User: The target is a response regulator from a Flavobacteriales bacterium.

Target sequence: MATRVFNLGTDPDRPVVLFVDDDAGNRQAFHATFRRSFEVLTASGFEEAWQFLSNRPVDVIITDQRMPGTTGSQLLSLVRERFPQVRRMLVTAYSDIQAVIDAVNLGGVTNYIAKPWDPGRLEALVMAAHAEVKAERQREQFTQQLVEANRQLEFALRQRLLS

Starting nanobody, numbered sequentially like the target: QVQLQESGGGLVQPGGSLRLSCAASGFTFSKYIMYWVRQAPEKGLEWVSTISSKGDITYYKESVKGRFTVSRDNAKNTLYLQMNSLKPEDAAQYYCATDSSEYYSPPFEYRGQGTQVTVSS

Computed backbone of the complex, before any changes:
């Protein structure tokens, strides 16, 4: 029985952010900078990132584009296939036009973050993306309630017609 | 009902090669990310490789990169693992795997019975 449906210990107003970068110093800097604003998870590459995504809720993934043996845009394309509700952000240098082209061609990126990232701007982007996810979730819940109400009404009307 | 059936394992000398196959049925194979995982005696499952639904994006555990190649044939509903330059530490039961459609399901939830790879010294 899968039990990954609920999110233990998560503050509803504090997004869960997974930061993927092969450089330990970058991961440590990100964690130290944002640990009070986000619930921060860090990963050095695909394997660690996929384990977090598969085993617990993640609201936003942020990945470096240039990593040994892979690109961030390729990782985000797989995230889009399996975890489409997770907001996908790519960190890249301003001069890396090919990274931007790759991200557009793969169609998987919500936002681009220029290096060196500014903490205030990055926080604002993450909070905006998180707010959009919450609004989408609320609309889906309301729609499901309407669909169920219509099914119940239709069933009740059919019962009256058979009587 | 998801069914995965691995084959192609066997006994090989160090430096040798094997090609594993996985026949898939009971789901739309071409829409799913597929994995190879392995398990040595008295050890947990170890991720080996991942391939995208279209087959255009692949990932490998660092210890097998450059030696193993994952591929798929969506017309035949078949997943492959070409294993070259095999080492004693590669000896394990190999499984093909996929995830359920649930967002927070256990990783590698659907696996076959596996195929044994043995590397003699």
């Amino acid at each position: 029985m899968a039990t990954r449906v609920f999110n233990l210990g998560t503050d509803p107003d504090r997004p869960v952010v997974l930061f993927v970068d092969d450089d330990a110093g970058n991961r440590q800097a990100f964690h130290a900078t944002f640990r009070r604003s986000f619930e921060v998870l860090t990963a050095s590459g695909f394997e660690e990132a996929w384990q977090f995504l598969s085993n617990r809720p993640v609201d936003v993934i942020i990945t470096d584009q240039r990593m040994p043996g892979t690109t961030g845009s390729q990782l985000l394309s797989l995230v889009r296939e399996r975890f489409p509700q997770v907001r996908r952000m790519l960190v890249t240098a301003y001069s890396d036009i090919q990274a931007v082209i790759d991200a557009v061609n793969l169609g998987g990126v919500t936002n681009y973050i220029a290096k060196p990232w500014d903490p205030g701007r990055l926080e604002a982007l993450v909070m905006a993306a998180h707010a959009e996810v919450k609004a989408e979730r609320q609309r889906e819940q309301f729609t499901q309630q309407l669909v169920e109400a219509n099914r119940q009404l239709e069933f009740a009307l059919r019962q009256r017609l058979l009587s | 009902q998801v069914q995965l059936q691995e084959s192609g394992g066997g006994l090989v000398q160090p430096g040798g090669s094997l090609r594993l196959s996985c026949a898939a049925s009971g789901f739309t194979f071409s829409k799913y990310i597929m994995y190879w995982v392995r398990q040595a005696p008295e050890k947990g499952l170890e991720w080996v490789s991942t391939i995208s639904s279209k087959g255009d994006i692949t990932y490998y555990k660092e210890s097998v990169k450059g030696r193993f190649t994952v591929s798929r044939d969506n017309a035949k509903n078949t997943l492959y693992l070409q294993m070259n330059s095999l080492k004693p530490e590669d000896a394990a039961q190999y499984y093909c795997a996929t995830d359920s459609s649930e967002y927070y399901s256990p990783p590698f939830e659907y696996r076959g019975q596996g195929t044994q790879v043995t590397v003699s010294s």

Expert: Every structure and binding effect here is computed, not measured.

User: Does p.Ile57Glu make the binder–target association less stable?

Expert: Yes, the predicted association is less stable. Ile57, in the binder's CDR2, rests against target Gln74 and Leu78, and a charged glutamate probably suits that leucine poorly. The variant has no reliable pose, so its contacts are unknown.

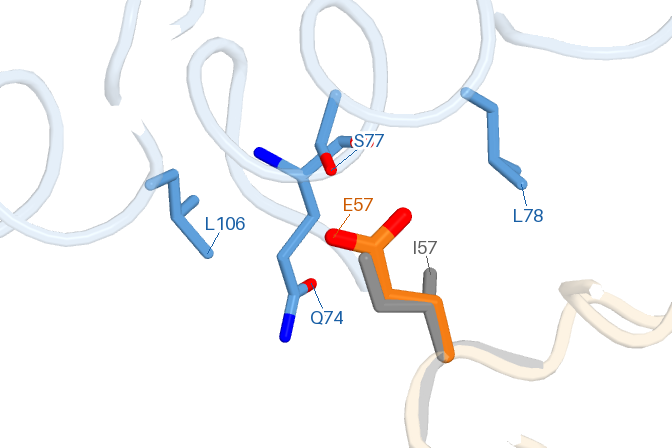
The p.Ile57Glu variant is overlaid on the earlier pose near target Gln74 and Leu78, with the old side chain gray, the new one orange and target residues blue. Throughout, dashed lines are the polar contacts of just the one model drawn; the text counts only contacts that most of the models share.

User: Is binding lost with p.Ser52Arg?

Expert: Yes, predicted binding declines. CDR2's Ser52 only grazes target Leu78 and Glu81. Arginine might pair with that glutamate, but no dependable pose emerges, perhaps because the long side chain lacks room.

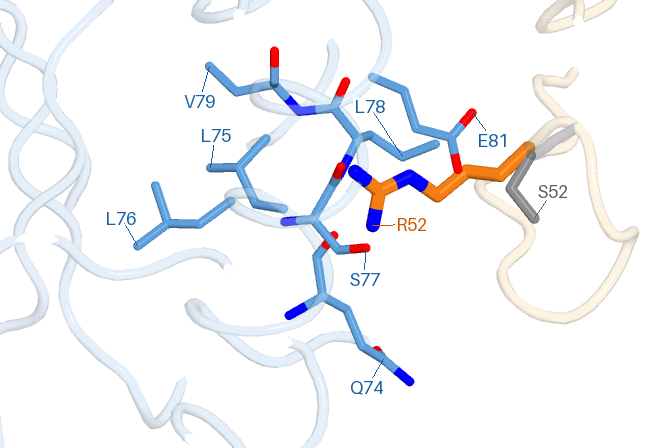
The p.Ser52Arg variant is superimposed on the earlier pose beside target Leu78 and Glu81.

User: Claim: p.Tyr35Ile/p.Ser105Gly binds better than the incumbent. Agree or disagree?

Expert: Disagree; it is predicted to bind worse. CDR1's Tyr35 packs against and hydrogen-bonds to target Trp50, while CDR3's Ser105 hydrogen-bonds to target Arg82. Both hydroxyls disappear, but the new pose is uncertain and neither mutation can be blamed alone.

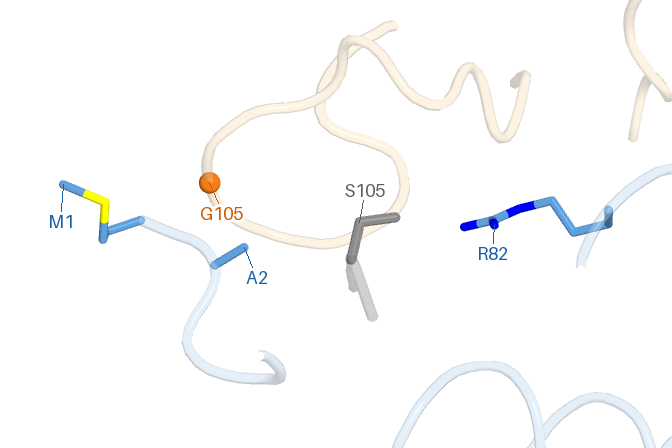
The p.Ser105Gly mutation appears on the earlier pose with target Met1, Ala2 and Arg82.

User: If the incumbent acquires p.Asp99Tyr, which way does binding move?

Expert: Downward, the prediction says. CDR3's Asp99 forms a salt bridge with target Arg82, which neutral, bulky tyrosine cannot reproduce. That is the likely cost, though the variant cannot be placed confidently.

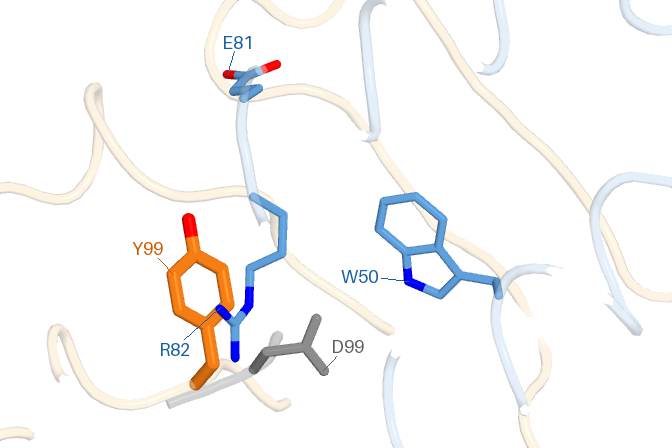
The p.Asp99Tyr mutation is shown with target Trp50, Glu81 and Arg82.

User: With p.Tyr35Met/p.Tyr104Ile, is binding tightened or loosened?

Expert: Loosened, as modelled, with no trustworthy pose. Methionine lacks the ring and hydroxyl that binder Tyr35 offers target Trp50. Isoleucine replaces CDR3's Tyr104, which lies against target Val5, Arg56 and Pro57. Losing either aromatic could be responsible.

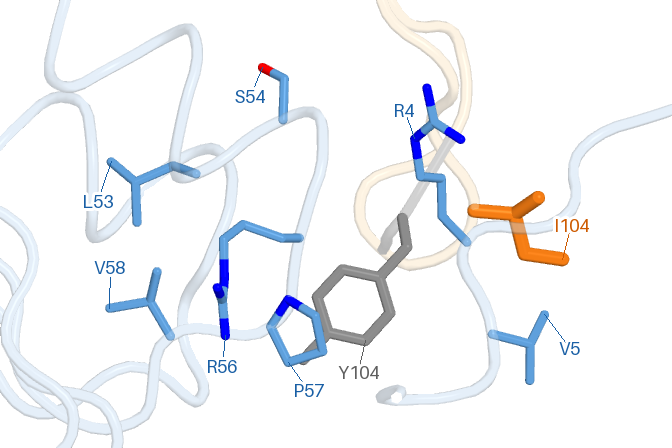
The p.Tyr104Ile mutation is laid onto the earlier pose near target Val5, Arg56 and Pro57.

User: Does p.Ser105Gln destabilize the association?

Expert: Yes, computed stability falls. Binder Ser105 hydrogen-bonds to target Arg82. Glutamine is also polar, but may be too long for that geometry; its own contacts are unresolved.

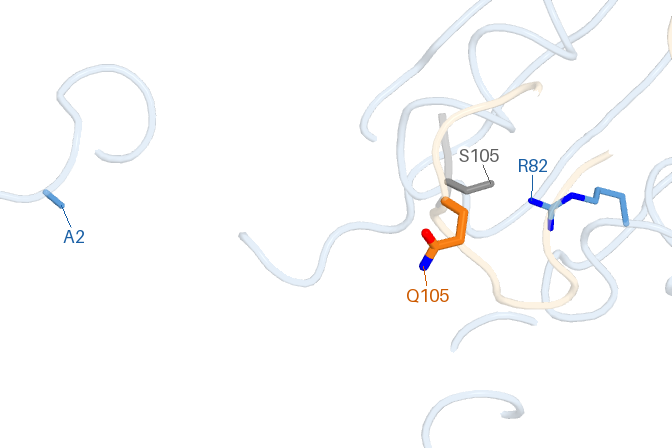
The p.Ser105Gln mutation is drawn with target Ala2 and Arg82.

User: Is binding lost with p.Ser53Gln?

Expert: Yes, it is expected to decline. CDR2's Ser53 hydrogen-bonds to target Glu81 through both backbone and side chain. This close arrangement probably favors a short residue, although glutamine's placement is uncertain. The starting design remains the incumbent.

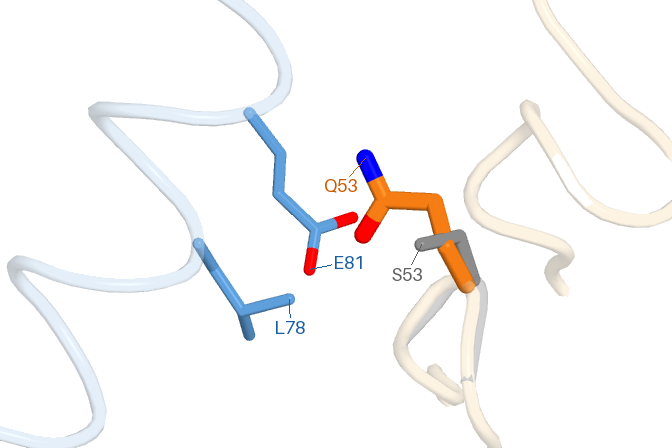
The p.Ser53Gln variant is overlaid on the earlier pose by target Leu78 and Glu81.

User: Claim: p.Ser52Asp/p.Pro107Ser beats the incumbent. Agree or disagree?

Expert: Agree, it is predicted to bind better, and both mutations carry forward. Binder Asp52 packs against target Leu78, which serine only brushed, though it sits near the like charge of target Glu81. In CDR3, Ser107 only skims target Ser54 and Asn55, where proline packed. These mixed changes neither clearly explain the gain nor show which mutation supplies it.

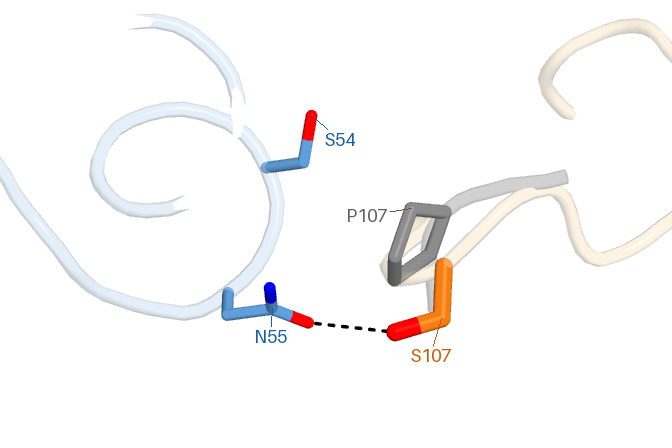
The p.Pro107Ser mutation is shown beside target Ser54 and Asn55.

User: Suppose this new incumbent acquires p.Ile57Glu. Where does binding go?

Expert: Sharply downward, by prediction. Binder Ile57 still leans on target Gln74 and Leu78, and glutamate again yields no credible pose. Losses in both backgrounds suggest that this spot prefers a nonpolar side chain.

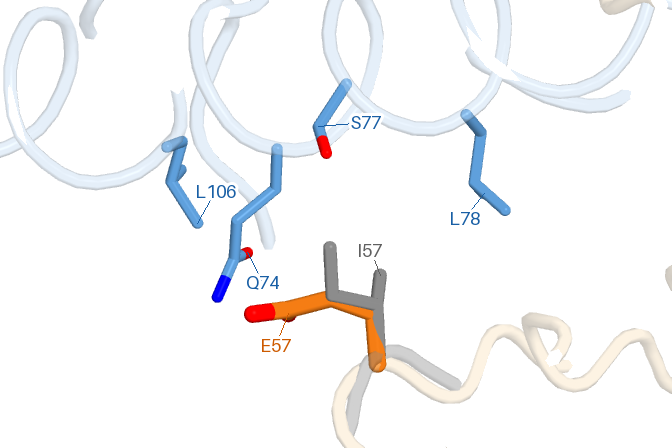
The p.Ile57Glu variant is superimposed on the incumbent's pose near target Gln74, Leu78 and Leu106.

User: Does p.Glu102Asp tighten or loosen binding?

Expert: It tightens modelled binding and joins the incumbent. CDR3's Glu102 lightly touches target Arg4 and Arg82; the shorter aspartate keeps the charge and brushes only Arg82. Elsewhere, binder Ser105 gains a backbone hydrogen bond to Arg82, while binder Tyr103 loses its packing against target Phe83. The benefit may come from the loop settling differently.

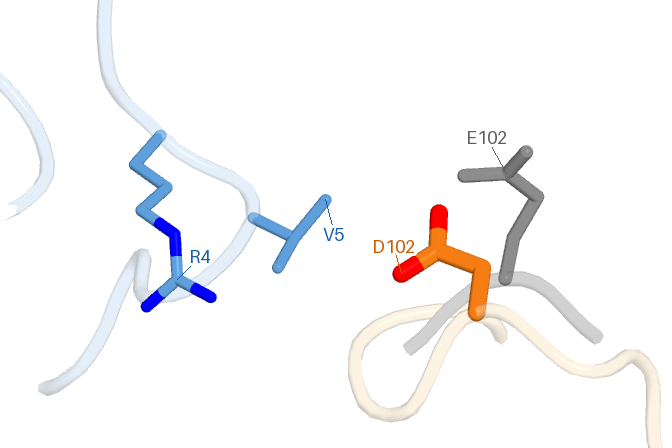
The p.Glu102Asp mutation appears with target Arg4 and Val5.

User: Does p.Ile33Phe/p.Tyr104Thr make the association less stable?

Expert: Yes, far less stable in the prediction, with no clear pose. CDR1's Ile33 nestles among target Trp50, Leu78, Glu81 and Arg82, where phenylalanine may be too large. Binder Tyr104 now contacts target Val5 and Phe6, which threonine may not reach. This trial cannot separate the effects.

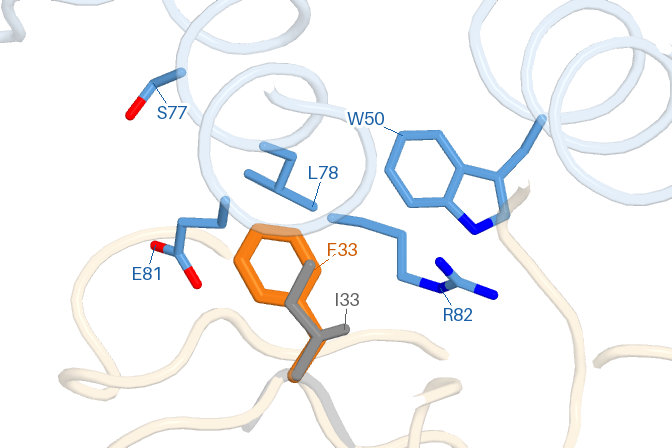
The p.Ile33Phe mutation is laid onto the earlier pose among target Trp50, Leu78, Glu81 and Arg82.

User: Is binding lost with p.Ser53Lys/p.Tyr103Phe?

Expert: Yes, computed binding drops steeply, and the pose is unreliable. Lysine could complement target Glu81, but removes the binder Ser53 hydroxyl that bonds to it. Binder Tyr103 packs against target Pro84 and bonds through its backbone to target Arg82, roles phenylalanine could plausibly retain. That casts suspicion on lysine without isolating it.

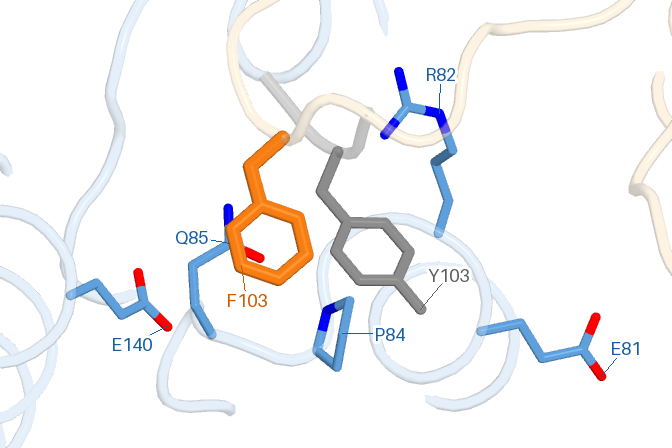
The p.Tyr103Phe mutation is drawn near target Arg82 and Pro84.

User: Claim: p.Ser107Leu improves on the incumbent. Agree or disagree?

Expert: Disagree; predicted binding is much worse. In the incumbent, binder Ser107 hydrogen-bonds to target Ser54. Leucine's side chain cannot do that and may crowd this polar spot, though no firm pose confirms it.

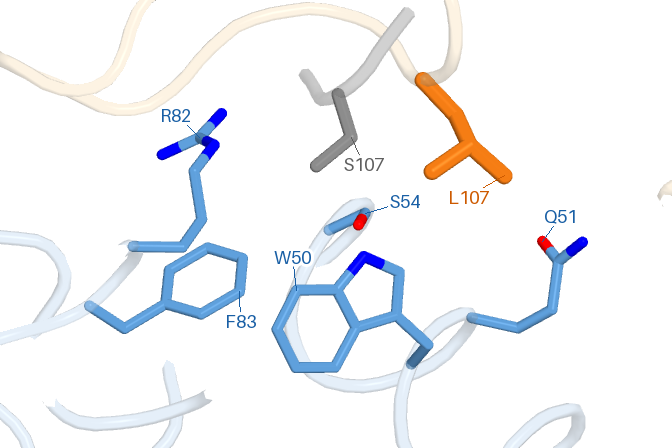
The p.Ser107Leu mutation is shown with target Trp50, Gln51 and Ser54.

User: If the incumbent takes on p.Tyr59Leu, which direction does binding move?

Expert: Strongly upward, as computed, giving a new incumbent. CDR2's Tyr59 packs against target Phe46, Thr70 and Leu78, and hydrogen-bonds to Thr70 and the target's Leu75 backbone. Leucine gives up those bonds, keeps the packing and adds target Gln74.

The pose also shifts. Binder Trp47 gains a backbone hydrogen bond to target Glu47, and binder Thr50 and Ile57 reach target Leu78 and Leu106, respectively. The binder loses Asp52's packing on Leu78, Lys61's salt bridge to Glu47 and Ser105's backbone bond to target Arg82. The smaller leucine may allow a hydrophobic fit that outweighs these losses.

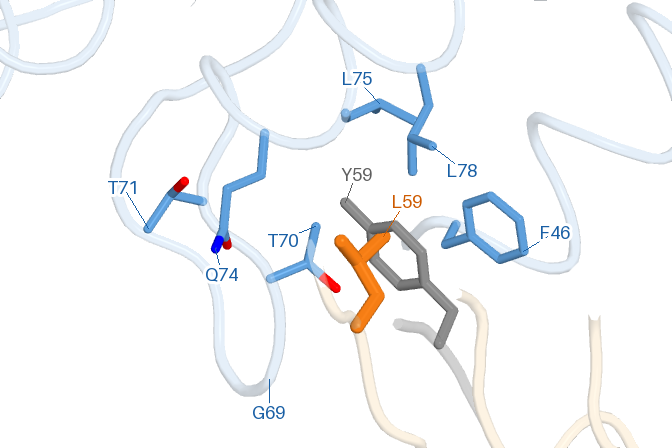
The p.Tyr59Leu mutation appears among target Phe46, Thr70, Gln74 and Leu78.

User: With p.Ser53Tyr, is binding tightened or loosened?

Expert: Loosened, according to the prediction, so the incumbent stands. Binder Tyr53 keeps the backbone bond to target Glu81 but trades the side-chain bond for packing. Binder Trp47 and Glu62 lose hydrogen bonds to target Glu47 and Gly69, and binder Tyr104 stops packing against target Ser54. As with glutamine and lysine, extra size probably disturbs serine's close fit.

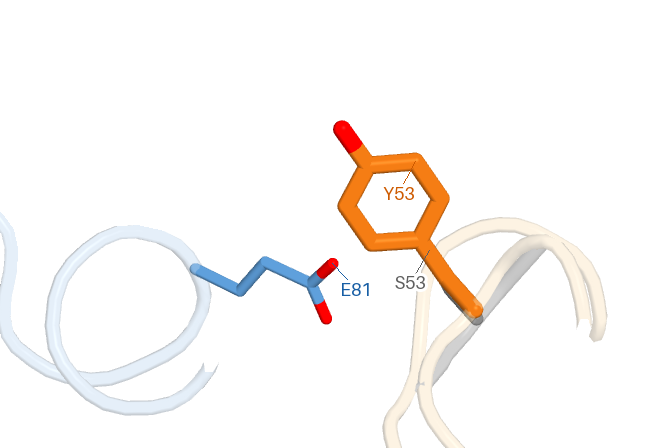
The p.Ser53Tyr mutation is shown beside target Glu81.

User: Which design is best overall?

Expert: The one carrying p.Ser52Asp/p.Tyr59Leu/p.Glu102Asp/p.Pro107Ser, which has a confidently modelled interface and is predicted to bind far better than the start.

Its sequence: QVQLQESGGGLVQPGGSLRLSCAASGFTFSKYIMYWVRQAPEKGLEWVSTIDSKGDITLYKESVKGRFTVSRDNAKNTLYLQMNSLKPEDAAQYYCATDSSDYYSPSFEYRGQGTQVTVSS

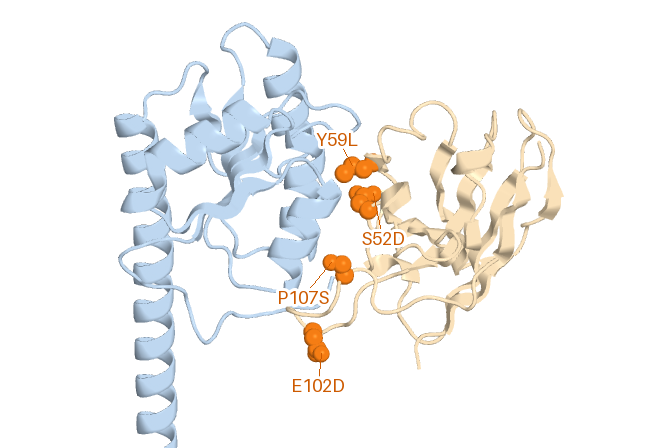
The whole final complex shows the target in pale blue, the binder in pale orange and the changed side chains as orange spheres.

User: What does this target want from a binder?

Expert: The predictions favor aliphatic side chains around target Leu78, supplied by binder Ile33, Ile57 and Leu59. Beside them, binder aromatics Tyr35 and Trp47 cover target Phe46, with Tyr35 also hydrogen-bonding to target Trp50.

For polar contacts, they favor short side chains: binder Ser53 for target Glu81, binder Asp99 and Asp102 for target Arg82, and binder Ser107 for target Gln51 and Ser54. Binder Asp52 is accommodated, though its benefit is seen only together with Ser107.

They disfavor glutamate at binder position 57, arginine at 52, larger residues at 53, tyrosine at 99, glutamine at 105 and leucine at 107. Enlarging Ile33 or replacing Tyr35 or Tyr104 also looks risky, although that evidence comes only from paired mutations.